Interviewer: The target is a DUF3718 domain-containing protein from Gammaproteobacteria: MKAKNSKLSTTFKSALFSVVAMSAISFSNVTQANDVERLVASLCEAAKSDDRSGMRKKLKSAKLRLRNIYDGIHCGPMGSLLRVATKSGSIEAATFIATKIGKKNLAAAESDGKTIVQYTEELVAAGDSSKQAFVDLYNSKL

The starting binder is an antibody Fv: VH: QVQLVQSGAEVKKPGASVKVSCKASGYTFTSYFLHWVRQAPGQGLEWMGYILPGSDVTKYNEKFRGKATMTSDTSASTAYMELSSLRSDDTAVYYCARLDEDGYYFDYWGQGTTVTVSS VL: DIVMTQSPSTLSASVGDRVTITCKASQDISDFLAWYQQKPGKAPKLLISDASSLESGVPSRFSGSGSGTEFTLTISSLQPDDFATYFCQQSVSSIITFGQGTKLEIK

This is the structural model for those sequences.
Amino acid sequence: MKAKNSKLSTTFKSALFSVVAMSAISFSNVTQANDVERLVASLCEAAKSDDRSGMRKKLKSAKLRLRNIYDGIHCGPMGSLLRVATKSGSIEAATFIATKIGKKNLAAAESDGKTIVQYTEELVAAGDSSKQAFVDLYNSKL
Amino acid sequence: QVQLVQSGAEVKKPGASVKVSCKASGYTFTSYFLHWVRQAPGQGLEWMGYILPGSDVTKYNEKFRGKATMTSDTSASTAYMELSSLRSDDTAVYYCARLDEDGYYFDYWGQGTTVTVSS
Amino acid sequence: DIVMTQSPSTLSASVGDRVTITCKASQDISDFLAWYQQKPGKAPKLLISDASSLESGVPSRFSGSGSGTEFTLTISSLQPDDFATYFCQQSVSSIITFGQGTKLEIK
């Protein structure tokens, strides 16, 4: 039972499950899982609020490259980090994320089988013409 | 060899308008924010706003909202800033500048366009 | 808006001197700070990014340090080419602000 759209959630569940299942041996494993959940939540919030600097600061402090973790970041019902930025109108955050995740991640089908470009085009087609800017941005980075 | 080449100096009377151009070359014009920065004579640098070319998303310093209008023409790789209802305190050098790839610092600047407003 | 305050406003020094210019931010900007050099009639030139990272082609006598709210540009041994105006700039906010400038003059 492996869902592509739950990689980070699966990682959280696995880490949390491993700590609980192995026994109450180390609070560092639980603390580490909480730190990852806190980081993901803060990255999702930064994408929502167009806070590219907060995002960069947190990744730098955690010594993580967004390229390596992007496909595992899920922002609840809003979806991937780029979908949050797109839906929220966060052009500065979207530009940072699209640059840092690389072309492979930017071009990849996400959990529902749609790329970020396809997702964003559907928003435009549904009547949100302001999202054309995000279509153009993502295409310029491909 | 990234370059930003701006239009030439302008002398205007109060109440007129001016449109400054900034032609970009050596990079993908639509992939970088382009900012406008002014410098009044003997003064420091003052941020005016930005455009993301192609998308035409803009942000203005509130001081210049209604004064400046930023646009772009992607087919000419050129950004524009129009200043309206010119006054003598609009006299300054106006620079276009590109943010770096990460979107934080101005790695390339135009040579500046001097706009002089005098009666 | 984040206010950037430089000191001193004017600094007189001689070739060979070590000089220090400071920049204070009105709030924590982490290391999101750049230093620019501007000569009369010229556009600013980026010297240092991320508080301490030297840009390509910038002489090693330039260095930057600091984080949070206080930052320093140091020139270890002034050369004739270094007499200019220096600006700091915060980029933690999308509303960009500059320090007022420090004019470095020959004594």

Where do they meet?

Designer: On a helical surface with a basic patch, including Arg52, Arg56, Lys60 and Lys100, alongside Ile91, Glu92 and Phe96. Target residues have no prefix, while H: and L: mark the binder's heavy and light chains, each numbered sequentially. All structures and outcomes here are computed predictions, and none has been confirmed by experiment.

Interviewer: What does L:p.Ser94Asn do, where the serine grazes Arg52 and Glu92?

Designer: Predicted binding is greatly reduced relative to the parent, meaning the best design so far. No reliable bound structure emerges, so the cause is uncertain, though asparagine may be too large here.

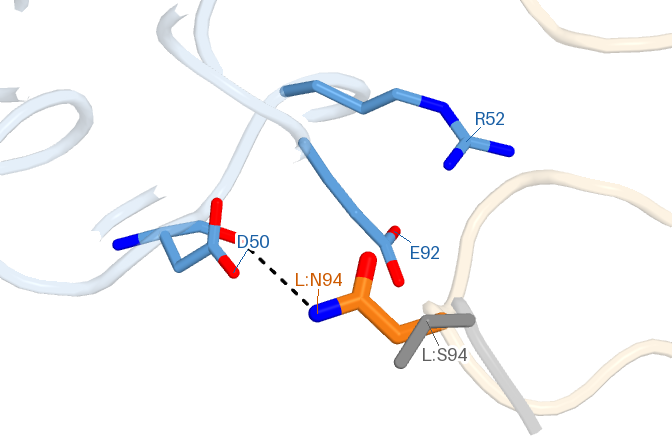
L:p.Ser94Asn near Asp50, Arg52 and Glu92, with the old side chain gray, the new one orange and target residues blue. In every panel, a dashed line is a polar contact in that particular model; the discussion ignores those that don't recur across predictions.

Interviewer: And L:p.Asp50Thr? That aspartate forms a salt bridge with Arg56.

Designer: It sharply reduces predicted binding, and the binder cannot be placed with confidence. Threonine lacks the charge and also branches close to the backbone, so this design cannot separate charge from shape.

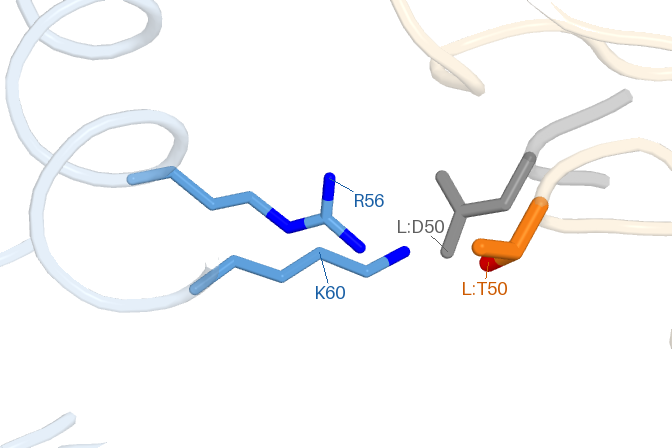
L:p.Asp50Thr beside target Arg56 and Lys60.

Interviewer: L:p.Ser93Met replaces a serine that only brushes Arg52. What happens?

Designer: Predicted binding is much reduced. There is no dependable pose to inspect, but a long methionine may not fit this part of the loop. A residue with little target contact is not necessarily free to change.

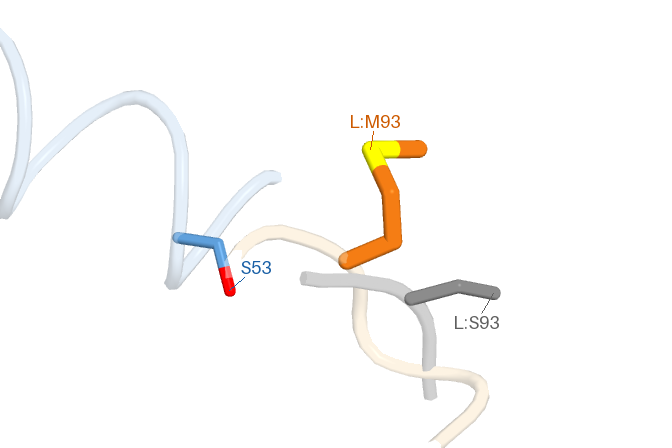
L:p.Ser93Met with target Ser53.

Interviewer: How about H:p.Thr30Ser with L:p.Ser91Phe? The threonine skims Ser140, and the backbone of L:Ser91 hydrogen-bonds to Arg52.

Designer: Together they greatly reduce predicted binding and leave the pose uncertain. A phenyl ring might crowd Arg52, but neither substitution is tested alone, so neither can take the blame.

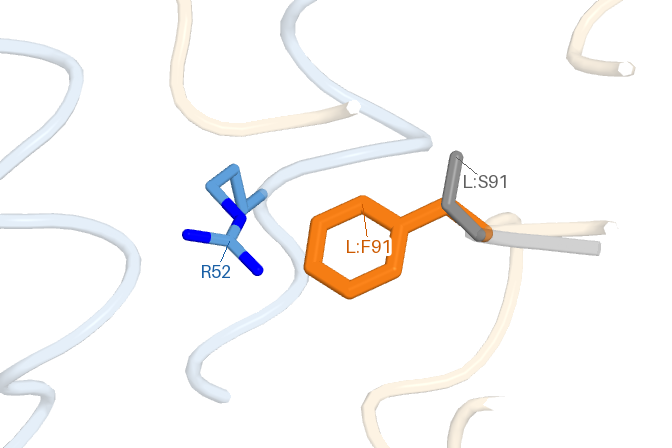
L:p.Ser91Phe next to target Arg52.

Interviewer: Another design pairs H:p.Glu101Asp with L:p.Ser30Gly. The glutamate rests against Thr99, and the serine just reaches Lys57.

Designer: The result is a large reduction in predicted binding, with no trustworthy pose. Aspartate shortens the reach of one side chain and glycine can loosen a loop; either could matter. The starting design is still the parent.

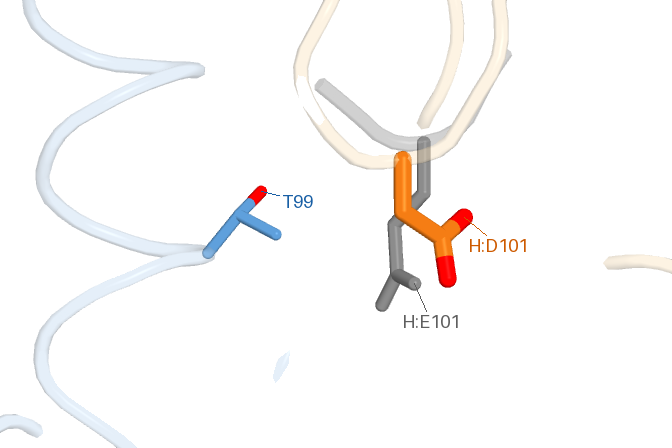
H:p.Glu101Asp near target Thr99.

Interviewer: What about H:p.Thr30Leu, at the threonine that skims Ser140?

Designer: Predicted binding is improved, and this becomes the parent. Leucine lightly touches both Leu137 and Ser140, while H:Phe33 gains contact with Ile91. The benefit may come from slightly better hydrophobic packing across this region, since leucine's own contacts are faint.

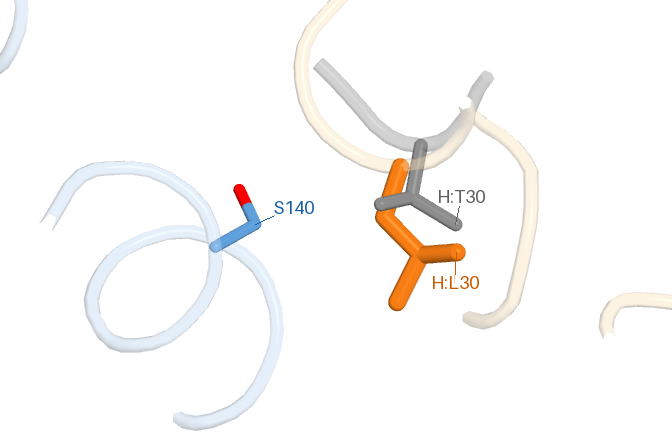
H:p.Thr30Leu beside target Ser140.

Interviewer: Next is H:p.Tyr104Phe. The tyrosine lies against Arg52, Ser53, Arg56 and Phe96, and hydrogen-bonds to the Arg52 backbone.

Designer: This greatly improves predicted binding and is carried forward. Phenylalanine loses the hydrogen bond but keeps the ring's contacts, and nearby H:Asp102 gains a salt bridge to Arg56 and packing against Phe96. An enclosed hydroxyl must give up water and meet strict geometry, so removing it may let the loop settle more comfortably.

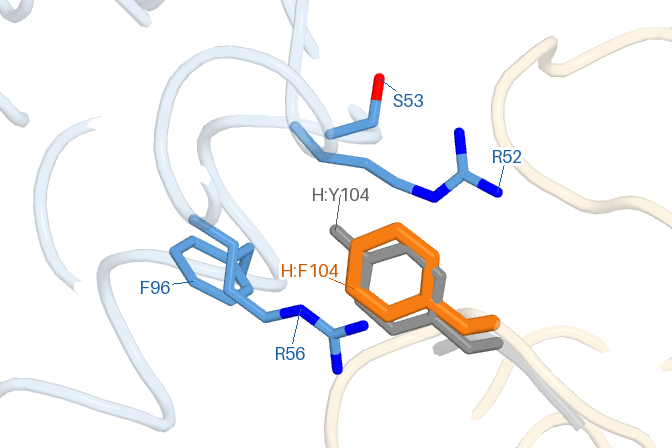
H:p.Tyr104Phe among target Arg52, Ser53, Arg56 and Phe96.

Interviewer: What follows from H:p.Phe33Asn plus L:p.Ser30Gln? The ring covers Ile91, Glu92 and Thr95, while the serine grazes Lys57.

Designer: Predicted binding is strongly reduced. Glutamine hydrogen-bonds to Lys57, but asparagine only brushes Thr95. H:Ser31 loses its hydrogen bonds to Ser140, H:Leu52 trades Ile91 for Leu137, and its loop picks up contacts with Ala133 and Asp136. Losing the ring plausibly shifts the heavy chain, although the paired substitution prevents a firm assignment.

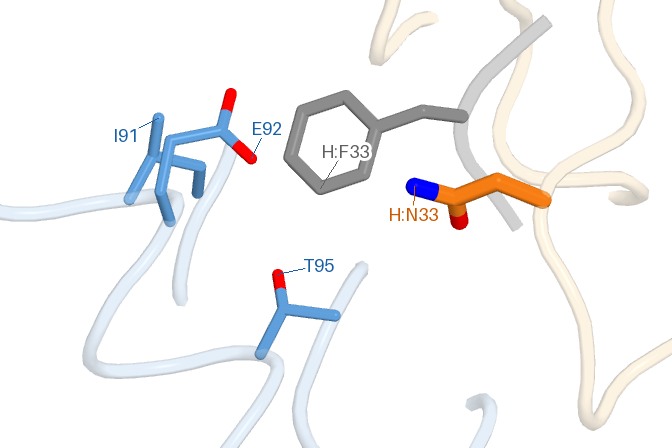
H:p.Phe33Asn facing target Ile91, Glu92 and Thr95.

Interviewer: L:p.Asp50Lys reverses the charge of the aspartate paired with Arg56. How does it fare?

Designer: Predicted binding is essentially unchanged, so the parent stays. Lysine sits near the like-charged Arg56, which now pairs with L:Asp31. H:Asp102 loses its Arg56 and Phe96 contacts, and L:Ser91 loses a hydrogen bond to Arg52. The replacement salt bridge may compensate. Lost charge alone therefore seems unable to explain the earlier threonine result.

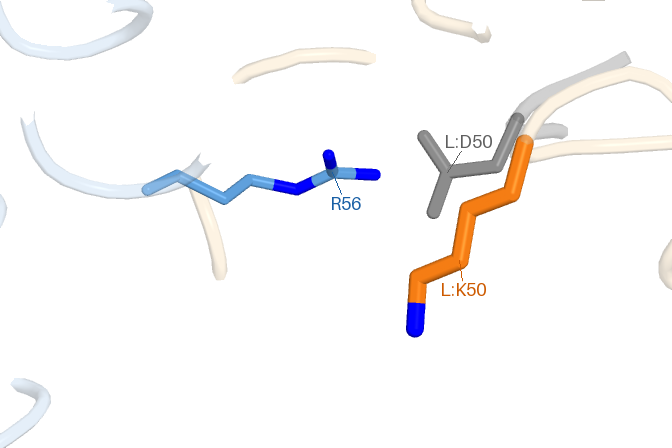
L:p.Asp50Lys beside target Arg56.

Interviewer: And L:p.Ser91Glu? In this parent, the serine hydrogen-bonds to Arg52 through both backbone and side chain.

Designer: That design has greatly reduced predicted binding. Glutamate forms a salt bridge with Arg52 and a hydrogen bond with Ser53, but lies close to the negative Glu92. Despite new polar links elsewhere, H:Glu101 leaves Thr99, and H:Asp102 loses Arg56 and Phe96. Repulsion and added bulk probably outweigh the gains; bulk would also fit the earlier design with phenylalanine here.

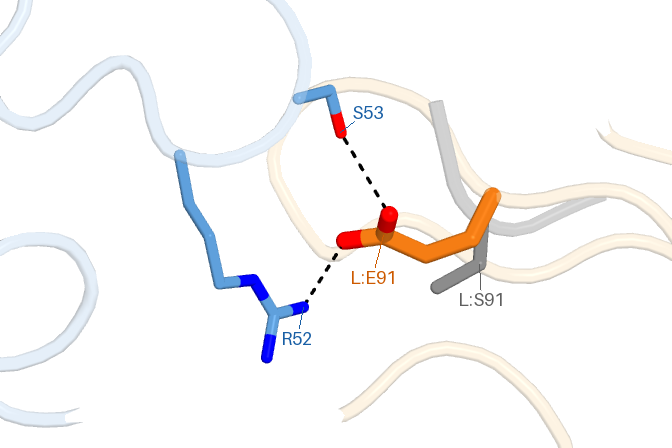
L:p.Ser91Glu with target Arg52 and Ser53.

Interviewer: L:p.Phe32Trp enlarges a ring that rests on Ser53, Arg56 and Lys57. What is the effect?

Designer: A steep reduction in predicted binding. Tryptophan touches the same residues, but L:Ser91 no longer hydrogen-bonds to Arg52. The larger ring may push that neighbouring loop out of position.

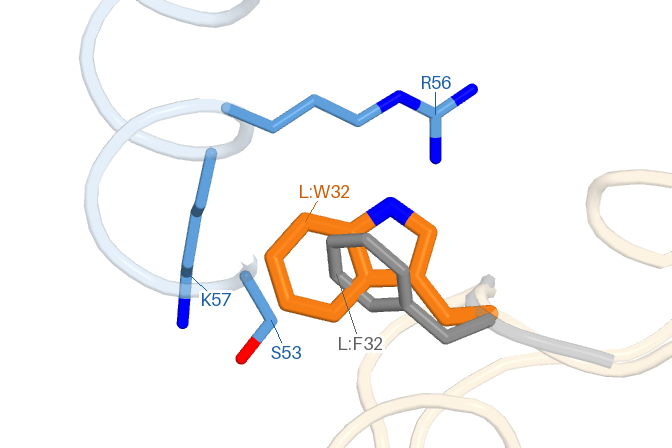
L:p.Phe32Trp against target Ser53, Arg56 and Lys57.

Interviewer: What does L:p.Ser30Asn do alone, given the serine's faint contact with Lys57?

Designer: It leaves predicted binding about the same and is not kept. Asparagine sits more fully against Lys57, while H:Asp102 loses its salt bridge to Arg56. The two effects may cancel.

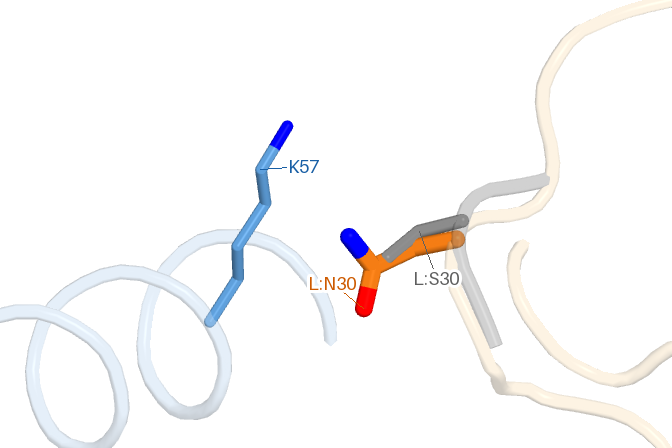
L:p.Ser30Asn near target Lys57.

Interviewer: Consider H:p.Glu101Leu with H:p.Asp107Val. The glutamate lies against Thr99, and the aspartate has no consistent target contact.

Designer: Predicted binding improves, making this the new parent. Leucine only grazes Thr99, and valine makes no lasting contact, so the contacts do not explain the gain. Removing two acidic groups might alter the loop's preferred shape, but neither substitution can be credited separately.

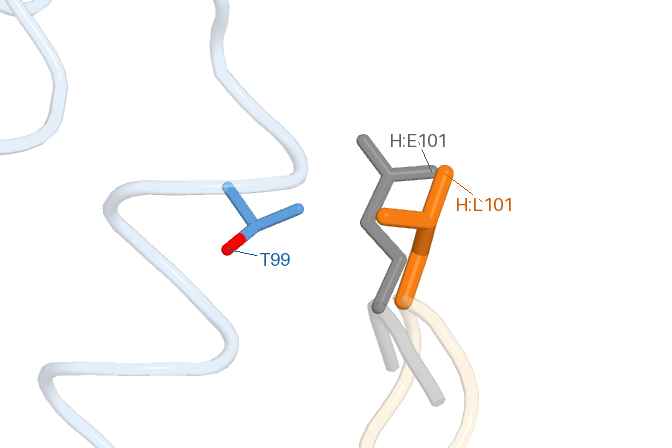
H:p.Glu101Leu beside target Thr99.

Interviewer: And H:p.Leu30Met, where leucine lightly touches Leu137 and Ser140?

Designer: Predicted binding is about unchanged, and leucine stays. Methionine settles against Asp136 instead, suggesting that either hydrophobic side chain suits this position.

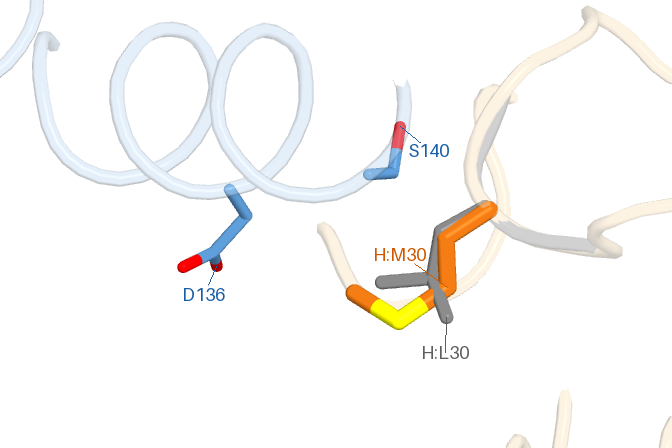
H:p.Leu30Met with target Asp136 and Ser140.

Interviewer: Which design comes out best overall?

Designer: The one carrying H:p.Thr30Leu, H:p.Glu101Leu, H:p.Tyr104Phe and H:p.Asp107Val, with the light chain unaltered. Its predicted binding is greatly improved over the start, and its interface is modelled with confidence.

Its sequence is: VH: QVQLVQSGAEVKKPGASVKVSCKASGYTFLSYFLHWVRQAPGQGLEWMGYILPGSDVTKYNEKFRGKATMTSDTSASTAYMELSSLRSDDTAVYYCARLDLDGFYFVYWGQGTTVTVSS VL: DIVMTQSPSTLSASVGDRVTITCKASQDISDFLAWYQQKPGKAPKLLISDASSLESGVPSRFSGSGSGTEFTLTISSLQPDDFATYFCQQSVSSIITFGQGTKLEIK

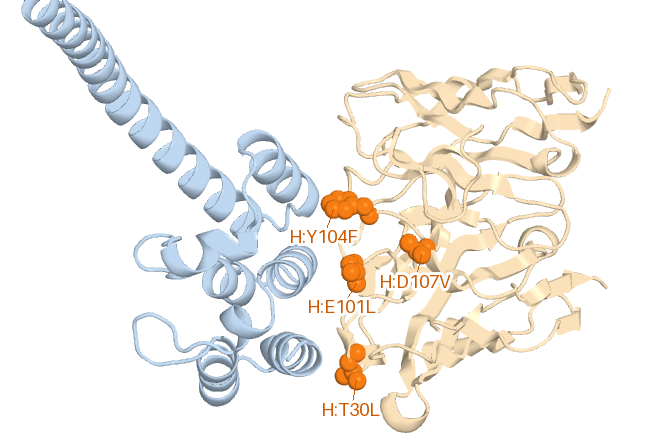
The whole final complex, with the target pale blue, the binder pale orange and side chains that differ from the start as orange spheres.

Interviewer: What does this target want from a binder?

Designer: The predictions favor phenyl rings against its helices: H:Phe104 among Arg52, Ser53, Arg56 and Phe96, H:Phe33 over Ile91, Glu92 and Thr95, and L:Phe32 along Ser53, Arg56 and Lys57. The clearest preference among the retained substitutions is for phenylalanine over tyrosine at H:104. Leucine or methionine suits H:30, and H:Leu101 and H:Val107 are supported only as a pair.

Around the rings, the best model matches charges: H:Asp102 with Arg56 and Lys100, L:Asp31 with Lys60, and H:Lys59 with Glu92. L:Asp50 also pairs with Arg56, though lysine is tolerated there and threonine is not. Small residues supply hydrogen bonds, H:Gly103 and L:Ser91 to Arg52, and H:Ser31 to Ser140 and Lys141.

The predictions also favor keeping the serines at L:91, L:93 and L:94, and avoiding tryptophan at L:32. Each design with a larger residue at one of those positions has much lower predicted binding, even when it adds a salt bridge.